Biochemist: The target is a bacterial Ig-like domain-containing protein: MSPPVYTRRLSATEIKAGFIMILKGSLKLFPPPGEKFTLHVKRKEFQVRIHKVSCKCRGPDKPHFHWYLDASEFINLIPSKAKTEVTLFKVKEGVYQLEVLK

The starting nanobody, numbered sequentially, is: QVQLVESGGGVVQTGDSLMLSCTVSGHSEYFFIVGWFRQTPRKQREFVAAIFNFGRFTIYGNSVKGRFTVSRDNAKNMVYLRMNSLKPEDTAVYFCAVGGDLDSDPEYSEEYAYWGQGTQVTVSS

The predicted pose of the binder on its target:
């Protein structure tokens, strides 16, 4: 079996703004939100963390959350076209890799 | 329900600066993206800038990049567009909009559900 990976087809918004959304169901693949870790991108490494932001987009009585990586320092290493697919996966404790699939 | 009111428009000279404000009222906490657009009578609505309610993420249209700055004061539910080095081609009605989808392209006006009435900016040569 392959180790679990996070796969994301990046939206135009993510690429243009410089962030990568992390879906709630995939948070267990990463360190807890707020905890720093190392991310390798094209033989470079970056210190990153998952940020949490609250949202009431389903009504004021139904708050929910979104999670993202700030990609502003490395988004220029990823193809700028919408729907570019990336994978993020653990290499060792506290160290992750981003790969571009297409 | 959701209301957006732009202000700060006016008549200025080429090279001047101007700051527009957008007040978002109602359920403003629903909206991750506030976009600025502009329109002239004979052209399609053009994307100007967008700002997110998290981080310091912004997007600029190519024609304004380097000259315009969008900012946000969440405590006041306000978004600002500071326009520097204005040119006659910046003359337009400026609109703010909310309701953009994080999975779509924020540069497309049809992605926004709620719009203000607009404020006129006129730049004399």
């Amino acid at each position: 079996m392959s180790p679990p990976v996070y796969t994301r087809r990046l939206s135009a918004t993510e690429i243009k703004a410089g962030f990568i959304m992390i879906l709630k169901g995939s948070l267990k693949l990463f360190p807890p939100p707020g905890e720093k870790f190392t991310l390798h991108v094209k033989r470079k490494e970056f210190q990153v963390r998952i940020h949490k932001v609250s949202c009431k987009c389903r009504g004021p009585d139904k708050p929910h959350f979104h999670w993202y990586l700030d990609a502003s320092e490395f988004i220029n290493l990823i193809p700028s076209k919408a729907k570019t697919e990336v994978t993020l996966f653990k290499v060792k404790e506290g160290v992750y890799q981003l790969e571009v699939l297409k | 329900q959701v209301q957006l009111v732009e202000s700060g428009g006016g008549v200025v000279q080429t090279g001047d600066s101007l700051m527009l404000s957008c007040t978002v009222s109602g359920h403003s906490e629903y909206f991750f993206i506030v976009g600025w657009f502009r329109q002239t009578p004979r052209k399609q609505r053009e994307f100007v800038a967008a700002i997110f309610n998290f981080g310091r993420f912004t997007i600029y249209g190519n024609s304004v990049k380097g000259r315009f700055t969008v900012s946000r004061d969440n405590a006041k539910n306000m978004v600002y567009l500071r326009m520097n080095s204005l040119k006659p081609e910046d003359t337009a009605v400026y609109f703010c909009a909310v309701g953009g989808d994080l999975d779509s392209d924020p540069e497309y006006s049809e992605e926004y559900a709620y719009w203000g009435q607009g404020t006129q900016v006129t730049v004399s040569s």

Structural biologist: All structures and binding effects here are computed, not measured, and may be mistaken.

Biochemist: Do the binder edits S28->G and F32->L push affinity up or down?

Structural biologist: Up, by prediction, so both stay. In CDR1, position 28 has no stable contact either way. Leucine 32 keeps target C55 but leaves target H66, which binder L102 picks up. Neither edit can be credited separately.

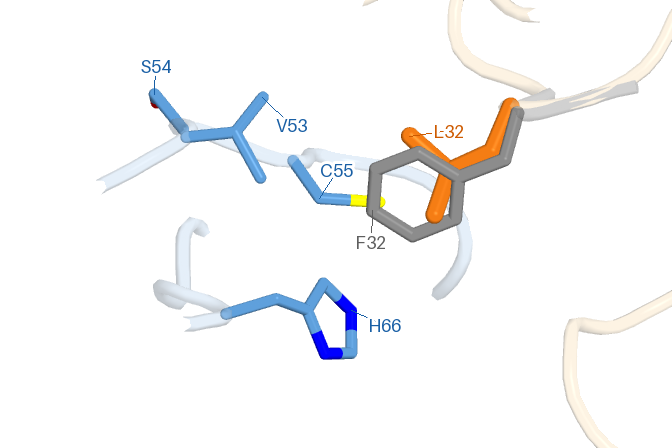
F32->L beside target V53, S54, C55 and H66, with the old side chain gray, the new orange and the target blue. The close-ups each come from a single predicted structure, whose polar contacts are dashed; the description keeps to bonds found in a majority of the models.

Biochemist: Should G100->S be avoided?

Structural biologist: No, it boosts predicted binding and joins the incumbent, our best design so far. Glycine makes no lasting contact from this CDR3 position, whereas serine rests against target C57, perhaps filling a small gap. Binder H27 loses target P60.

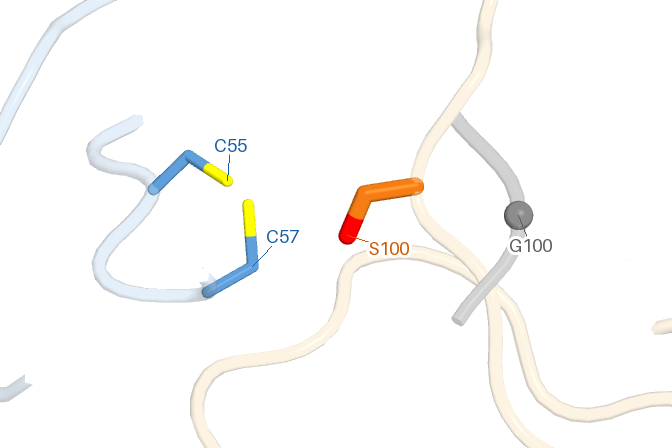
G100->S near target C55 and C57, with the old binder laid onto the new pose.

Biochemist: Do I59->V, L102->W and S104->V improve on the incumbent?

Structural biologist: No, they are predicted to be a large step backward. Both valines preserve their positions' contacts. In CDR3, tryptophan keeps target S11 and M21 but trades H66 for R8 and T13, while binder L32 loses target C55. Its bulk may unsettle the fit.

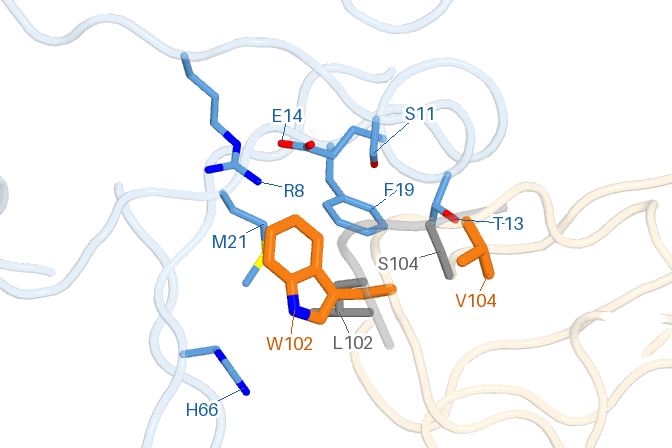
L102->W and S104->V among target R8, S11, T13, F19, M21 and H66.

Biochemist: Which way do Y30->S, D101->N and P106->A move affinity?

Structural biologist: Up in the model, and all three carry forward. Serine 30 keeps target K56 but loses P60, and position 101 still only grazes target T13. Alanine 106 forms a backbone hydrogen bond to T13, where proline simply packed. Binder S104 gains a backbone bond with target A12, though L102 leaves target H66. Removing proline may let CDR3 settle against this helix, but no edit is isolated.

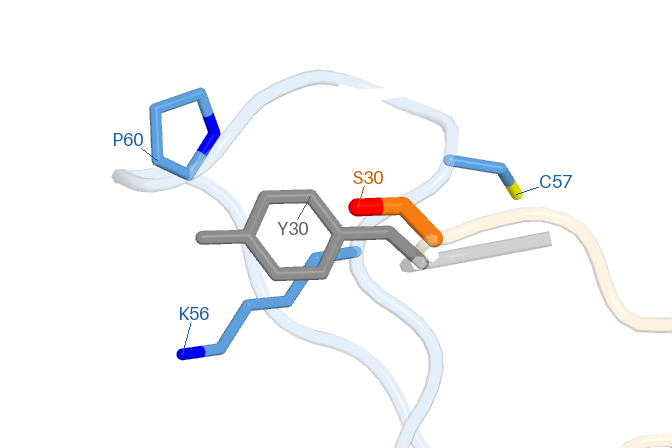
Y30->S beside target K56, C57 and P60.

Biochemist: Is S104->T one to avoid?

Structural biologist: Not necessarily; it is predicted to be neutral, and the incumbent keeps serine. Both residues bond to target A12 and T13 through the backbone, which probably explains why an extra methyl matters little.

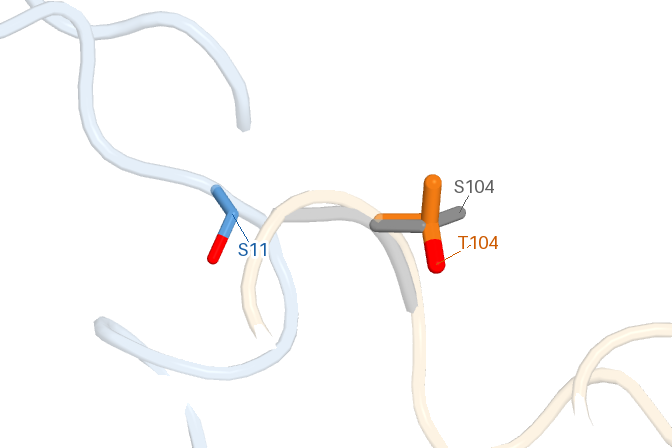
S104->T beside target S11.

Biochemist: Are F54->W and T58->K an improvement?

Structural biologist: No, a predicted step backward. In CDR2, tryptophan meets target F19, V53 and Y68 just as phenylalanine does, and position 58 still only brushes the target. Binder S30 even gains a backbone bond with target C57, so the contacts don't explain the drop.

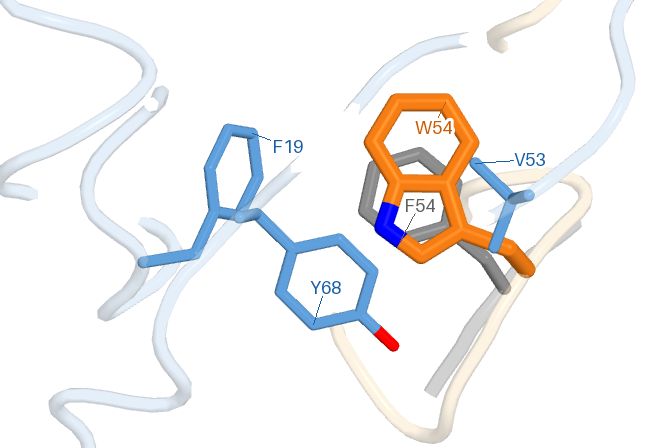
F54->W against target F19, V53 and Y68.

Biochemist: Does F52->M raise or lower affinity?

Structural biologist: Neither, the prediction suggests, so F52 stays. Methionine holds target T13 and F19 but loses A17, while binder I59 gains target T13. A flexible hydrophobic chain seems able to replace this CDR2 ring.

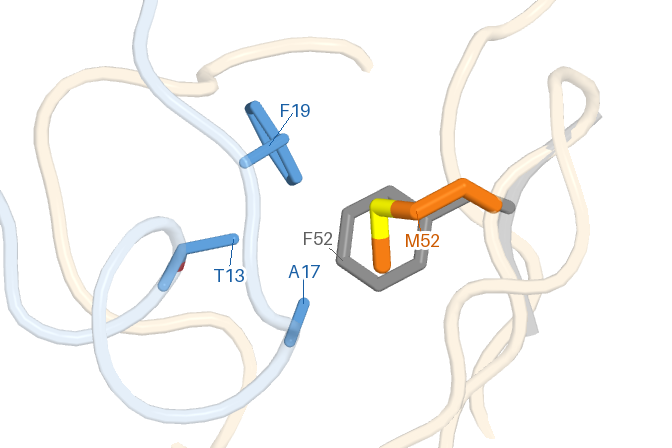
F52->M against target T13, A17 and F19.

Biochemist: Should L102->H with D105->Y be avoided?

Structural biologist: Yes, predicted binding drops sharply. Histidine gains a hydrogen bond to target H66 but loses target F19 and the backbone bond to S11. Tyrosine cannot keep aspartate's salt bridge with target K16. Binder S104 also loses its backbone pairing with target A12 and T13, suggesting that CDR3 slips.

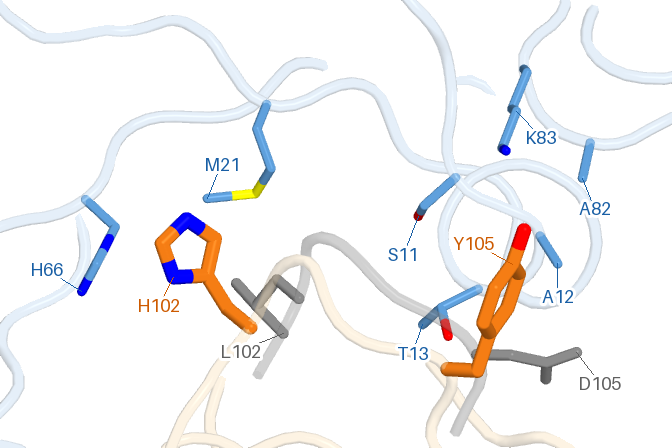
L102->H and D105->Y near target S11, A12, T13, M21 and H66.

Biochemist: Do T58->F and E107->T beat the incumbent?

Structural biologist: No, they are modelled as roughly equal and aren't kept. Position 58 remains peripheral. Threonine 107 replaces a salt bridge to target K16 with a hydrogen bond, perhaps enough while binder D105 still supplies a negative charge.

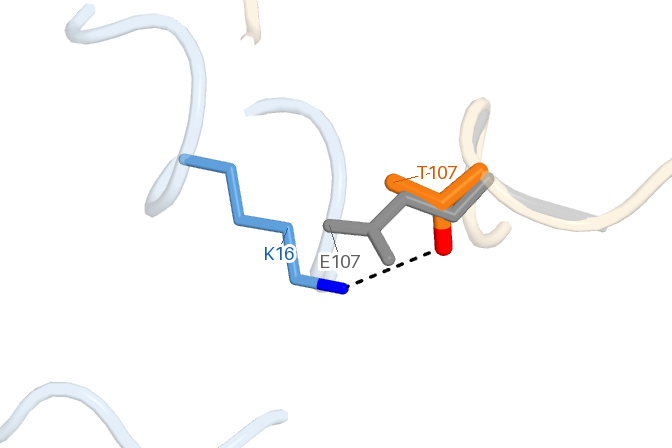
E107->T beside target K16.

Biochemist: Do F57->I, L102->Q and D105->E send affinity up or down?

Structural biologist: Far down, by prediction, and no reliable pose emerges to show new contacts. In the incumbent, F57 covers target A17, G18, F19, Y68 and D70, and L102 lies against target F19 and M21. Removing the ring and making 102 polar plausibly weakens both patches.

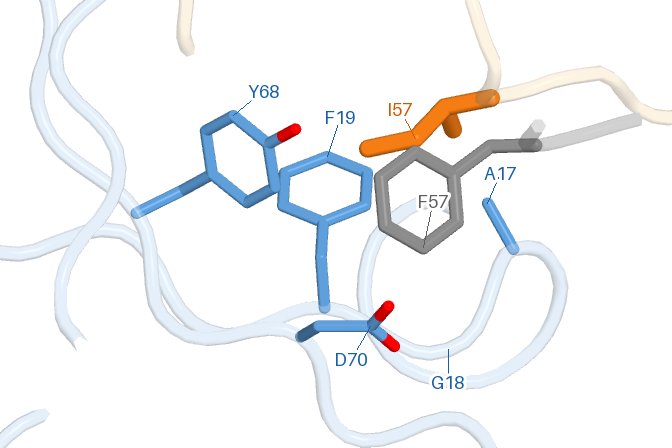
F57->I with target A17, G18, F19, Y68 and D70.

Biochemist: Should I steer clear of F57->W, I59->Q and L102->D together?

Structural biologist: Yes, expected binding falls steeply, and the binder can't be placed with confidence. Aspartate would put a charge beside hydrophobic target F19 and M21, a likely cost. The larger ring, or losing isoleucine's packing against target K16 and A17, could contribute too.

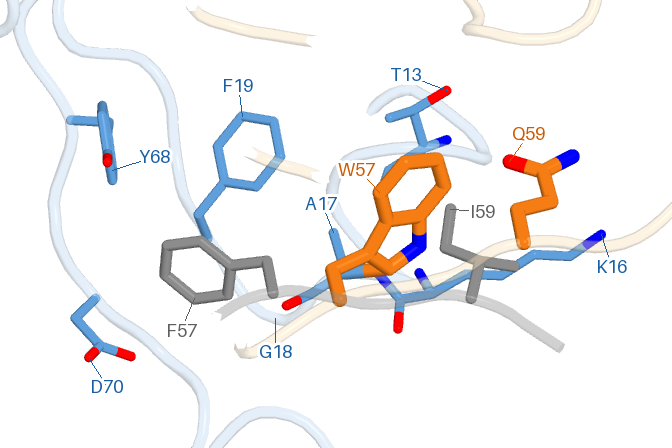
F57->W and I59->Q near target K16, A17, F19, Y68 and D70.

Biochemist: Is the variant with F54->V, F57->Y and D105->L an improvement?

Structural biologist: No, a large predicted setback, with an uncertain pose. Valine offers less surface to target F19, V53 and Y68, and leucine cannot form a salt bridge with target K16. Either might matter.

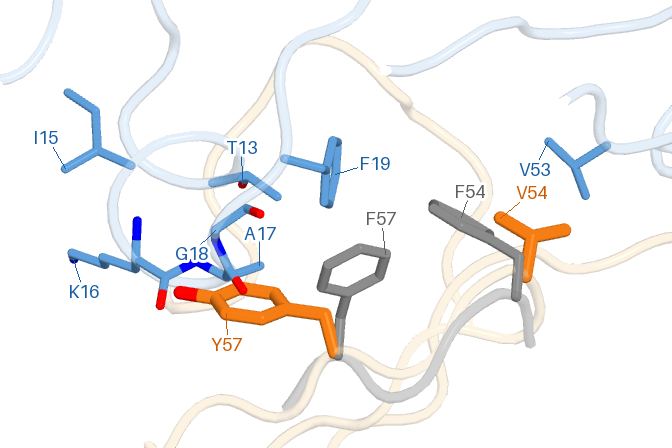
F57->Y and F54->V laid onto the earlier design's pose, near target A17, G18, F19 and V53.

Biochemist: Where do L32->W and L102->T take affinity?

Structural biologist: Down, in the model. Tryptophan reaches beyond target C55 to M21, V53 and H66, while threonine keeps target S11 and F19 but loses M21. Wider contact from CDR1 may not compensate for a smaller, more polar residue at 102.

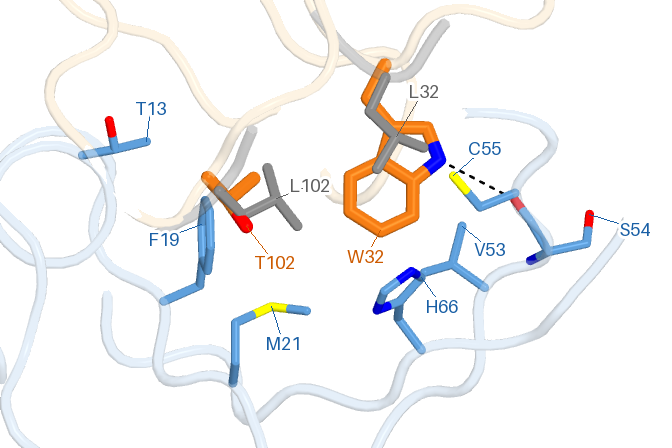
L102->T and L32->W among target F19, M21, V53, C55 and H66.

Biochemist: Should F57->Y with S104->T be avoided?

Structural biologist: Not necessarily; the pair is computed to be neutral, so the incumbent stands. Tyrosine preserves the ring's contacts and adds a hydrogen bond to target D70, threonine keeps the backbone bonds, and binder L32 gains target H66. The new bond may only repay the cost of taking a hydroxyl out of water.

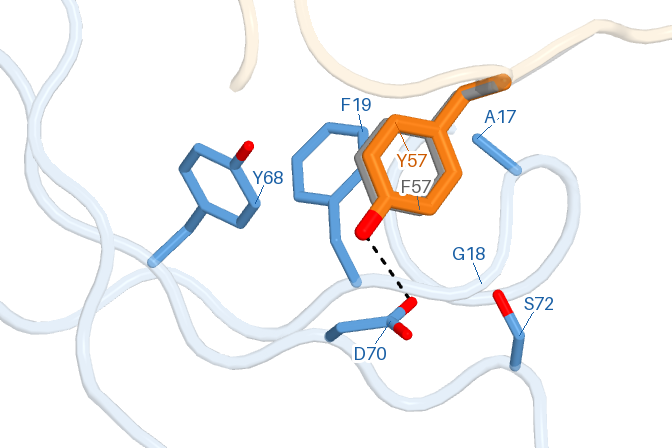
F57->Y against target A17, G18, F19, Y68, D70 and S72.

Biochemist: Would L32->F and S100->F improve on the incumbent?

Structural biologist: No, predicted binding is weaker. Neither ring finds a steady contact, whereas L32 and S100 touch target C55 and C57, respectively. Binder F31 takes up target C55 and H66, and S30 loses target K56. Two large rings may force the loops to rearrange.

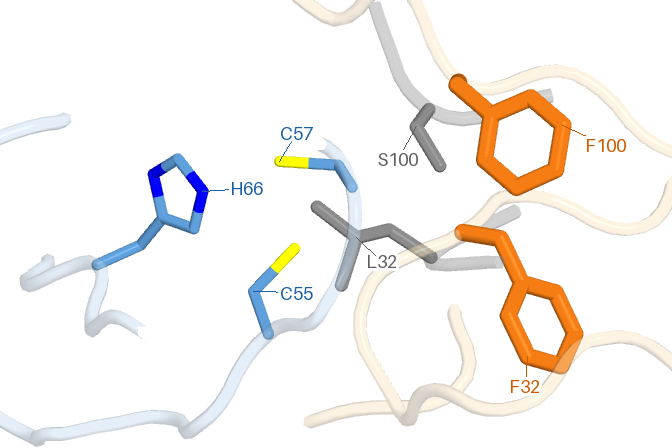
L32->F and S100->F near target C55, C57 and H66.

Biochemist: Is affinity higher or lower with F54->Y, I59->F and S104->N?

Structural biologist: Much lower, by prediction. All three enlarge interface residues: 54 faces target F19, V53 and Y68, while 59 and 104 lie along the target's helix. Crowding is possible, but there is no trustworthy pose to show it.

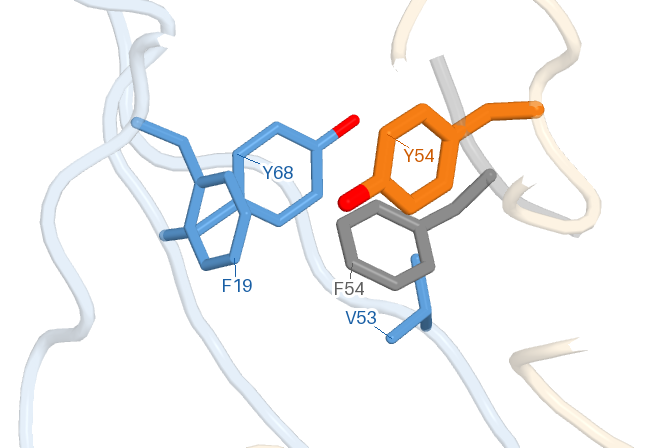
F54->Y with target F19, V53 and Y68.

Biochemist: Are N53->R and F57->Y a pair to avoid?

Structural biologist: Yes, modelled binding drops greatly, and the pose is unresolved. Tyrosine 57 is tolerated in the round with S104->T, so suspicion falls on arginine. Binder N53 only skims target V53, and a long, charged replacement may not fit there.

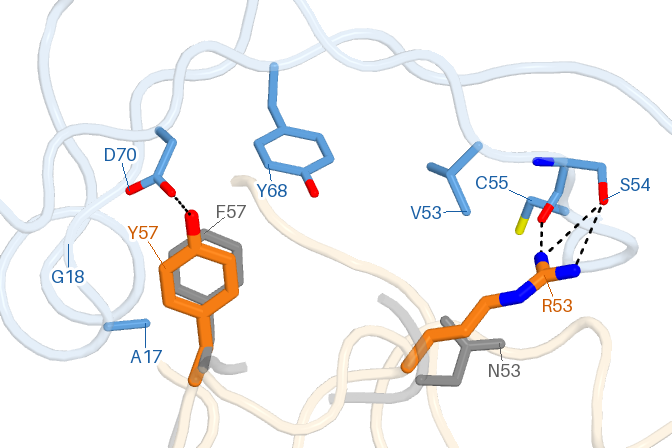
F57->Y and N53->R near target A17, V53, C55, Y68 and D70.

Biochemist: Do F57->N, I59->L and N101->D make a better binder?

Structural biologist: No, a far worse one by prediction. Asparagine bonds to the backbone of target A17 and G18 but abandons F19, Y68 and D70. Leucine 59 keeps its position's contacts, and aspartate 101 gains a salt bridge with target R58. CDR1 gains contacts too, yet binder F54 loses target V53, and CDR3 loses backbone bonds to target S11 and A12. The gains apparently cannot offset the lost packing and backbone bonds.

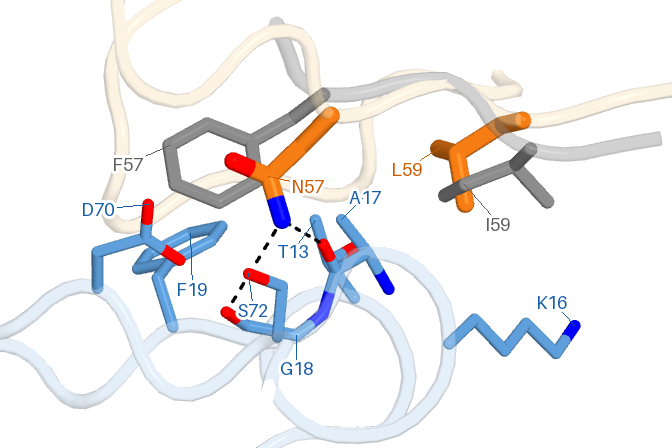
F57->N and I59->L near target K16, A17, G18, F19 and D70.

Biochemist: Which design is best overall?

Structural biologist: The incumbent from the fourth round, carrying S28->G, Y30->S, F32->L, G100->S, D101->N and P106->A. It is predicted to bind far better than the start, with a confidently modelled interface.

Its sequence is: QVQLVESGGGVVQTGDSLMLSCTVSGHGESFLIVGWFRQTPRKQREFVAAIFNFGRFTIYGNSVKGRFTVSRDNAKNMVYLRMNSLKPEDTAVYFCAVGSNLDSDAEYSEEYAYWGQGTQVTVSS

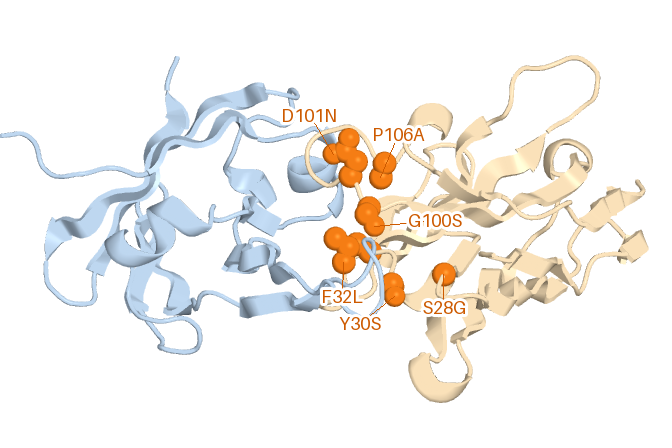
The whole final complex, with the target pale blue, the binder pale orange and side chains that differ from the start as orange spheres.

Biochemist: What does this target want from a binder?

Structural biologist: The predictions favor hydrophobic cover around target F19, supplied by binder F52, F54, F57 and L102, with I59 against target K16 and A17. Methionine is tolerated at 52 and tyrosine at 57. Every variant replacing F54, I59 or L102 fares worse, though always alongside other edits.

They also favor a CDR3 backbone that hydrogen-bonds to target S11, A12 and T13, with serine or threonine at 104 and alanine at 106. Acidic binder residues complete that edge: D103 pairs with target R8, and D105 and E107 with target K16, although 107 accepts threonine. Near target C55, K56 and C57, the favored binder side chains are modest ones: L32, S30 and S100.

The predictions argue against combinations that put large rings at 32 and 100, a bulky or polar residue at 102 or arginine at 53, and against those that remove the ring at 57 or the aspartate at 105.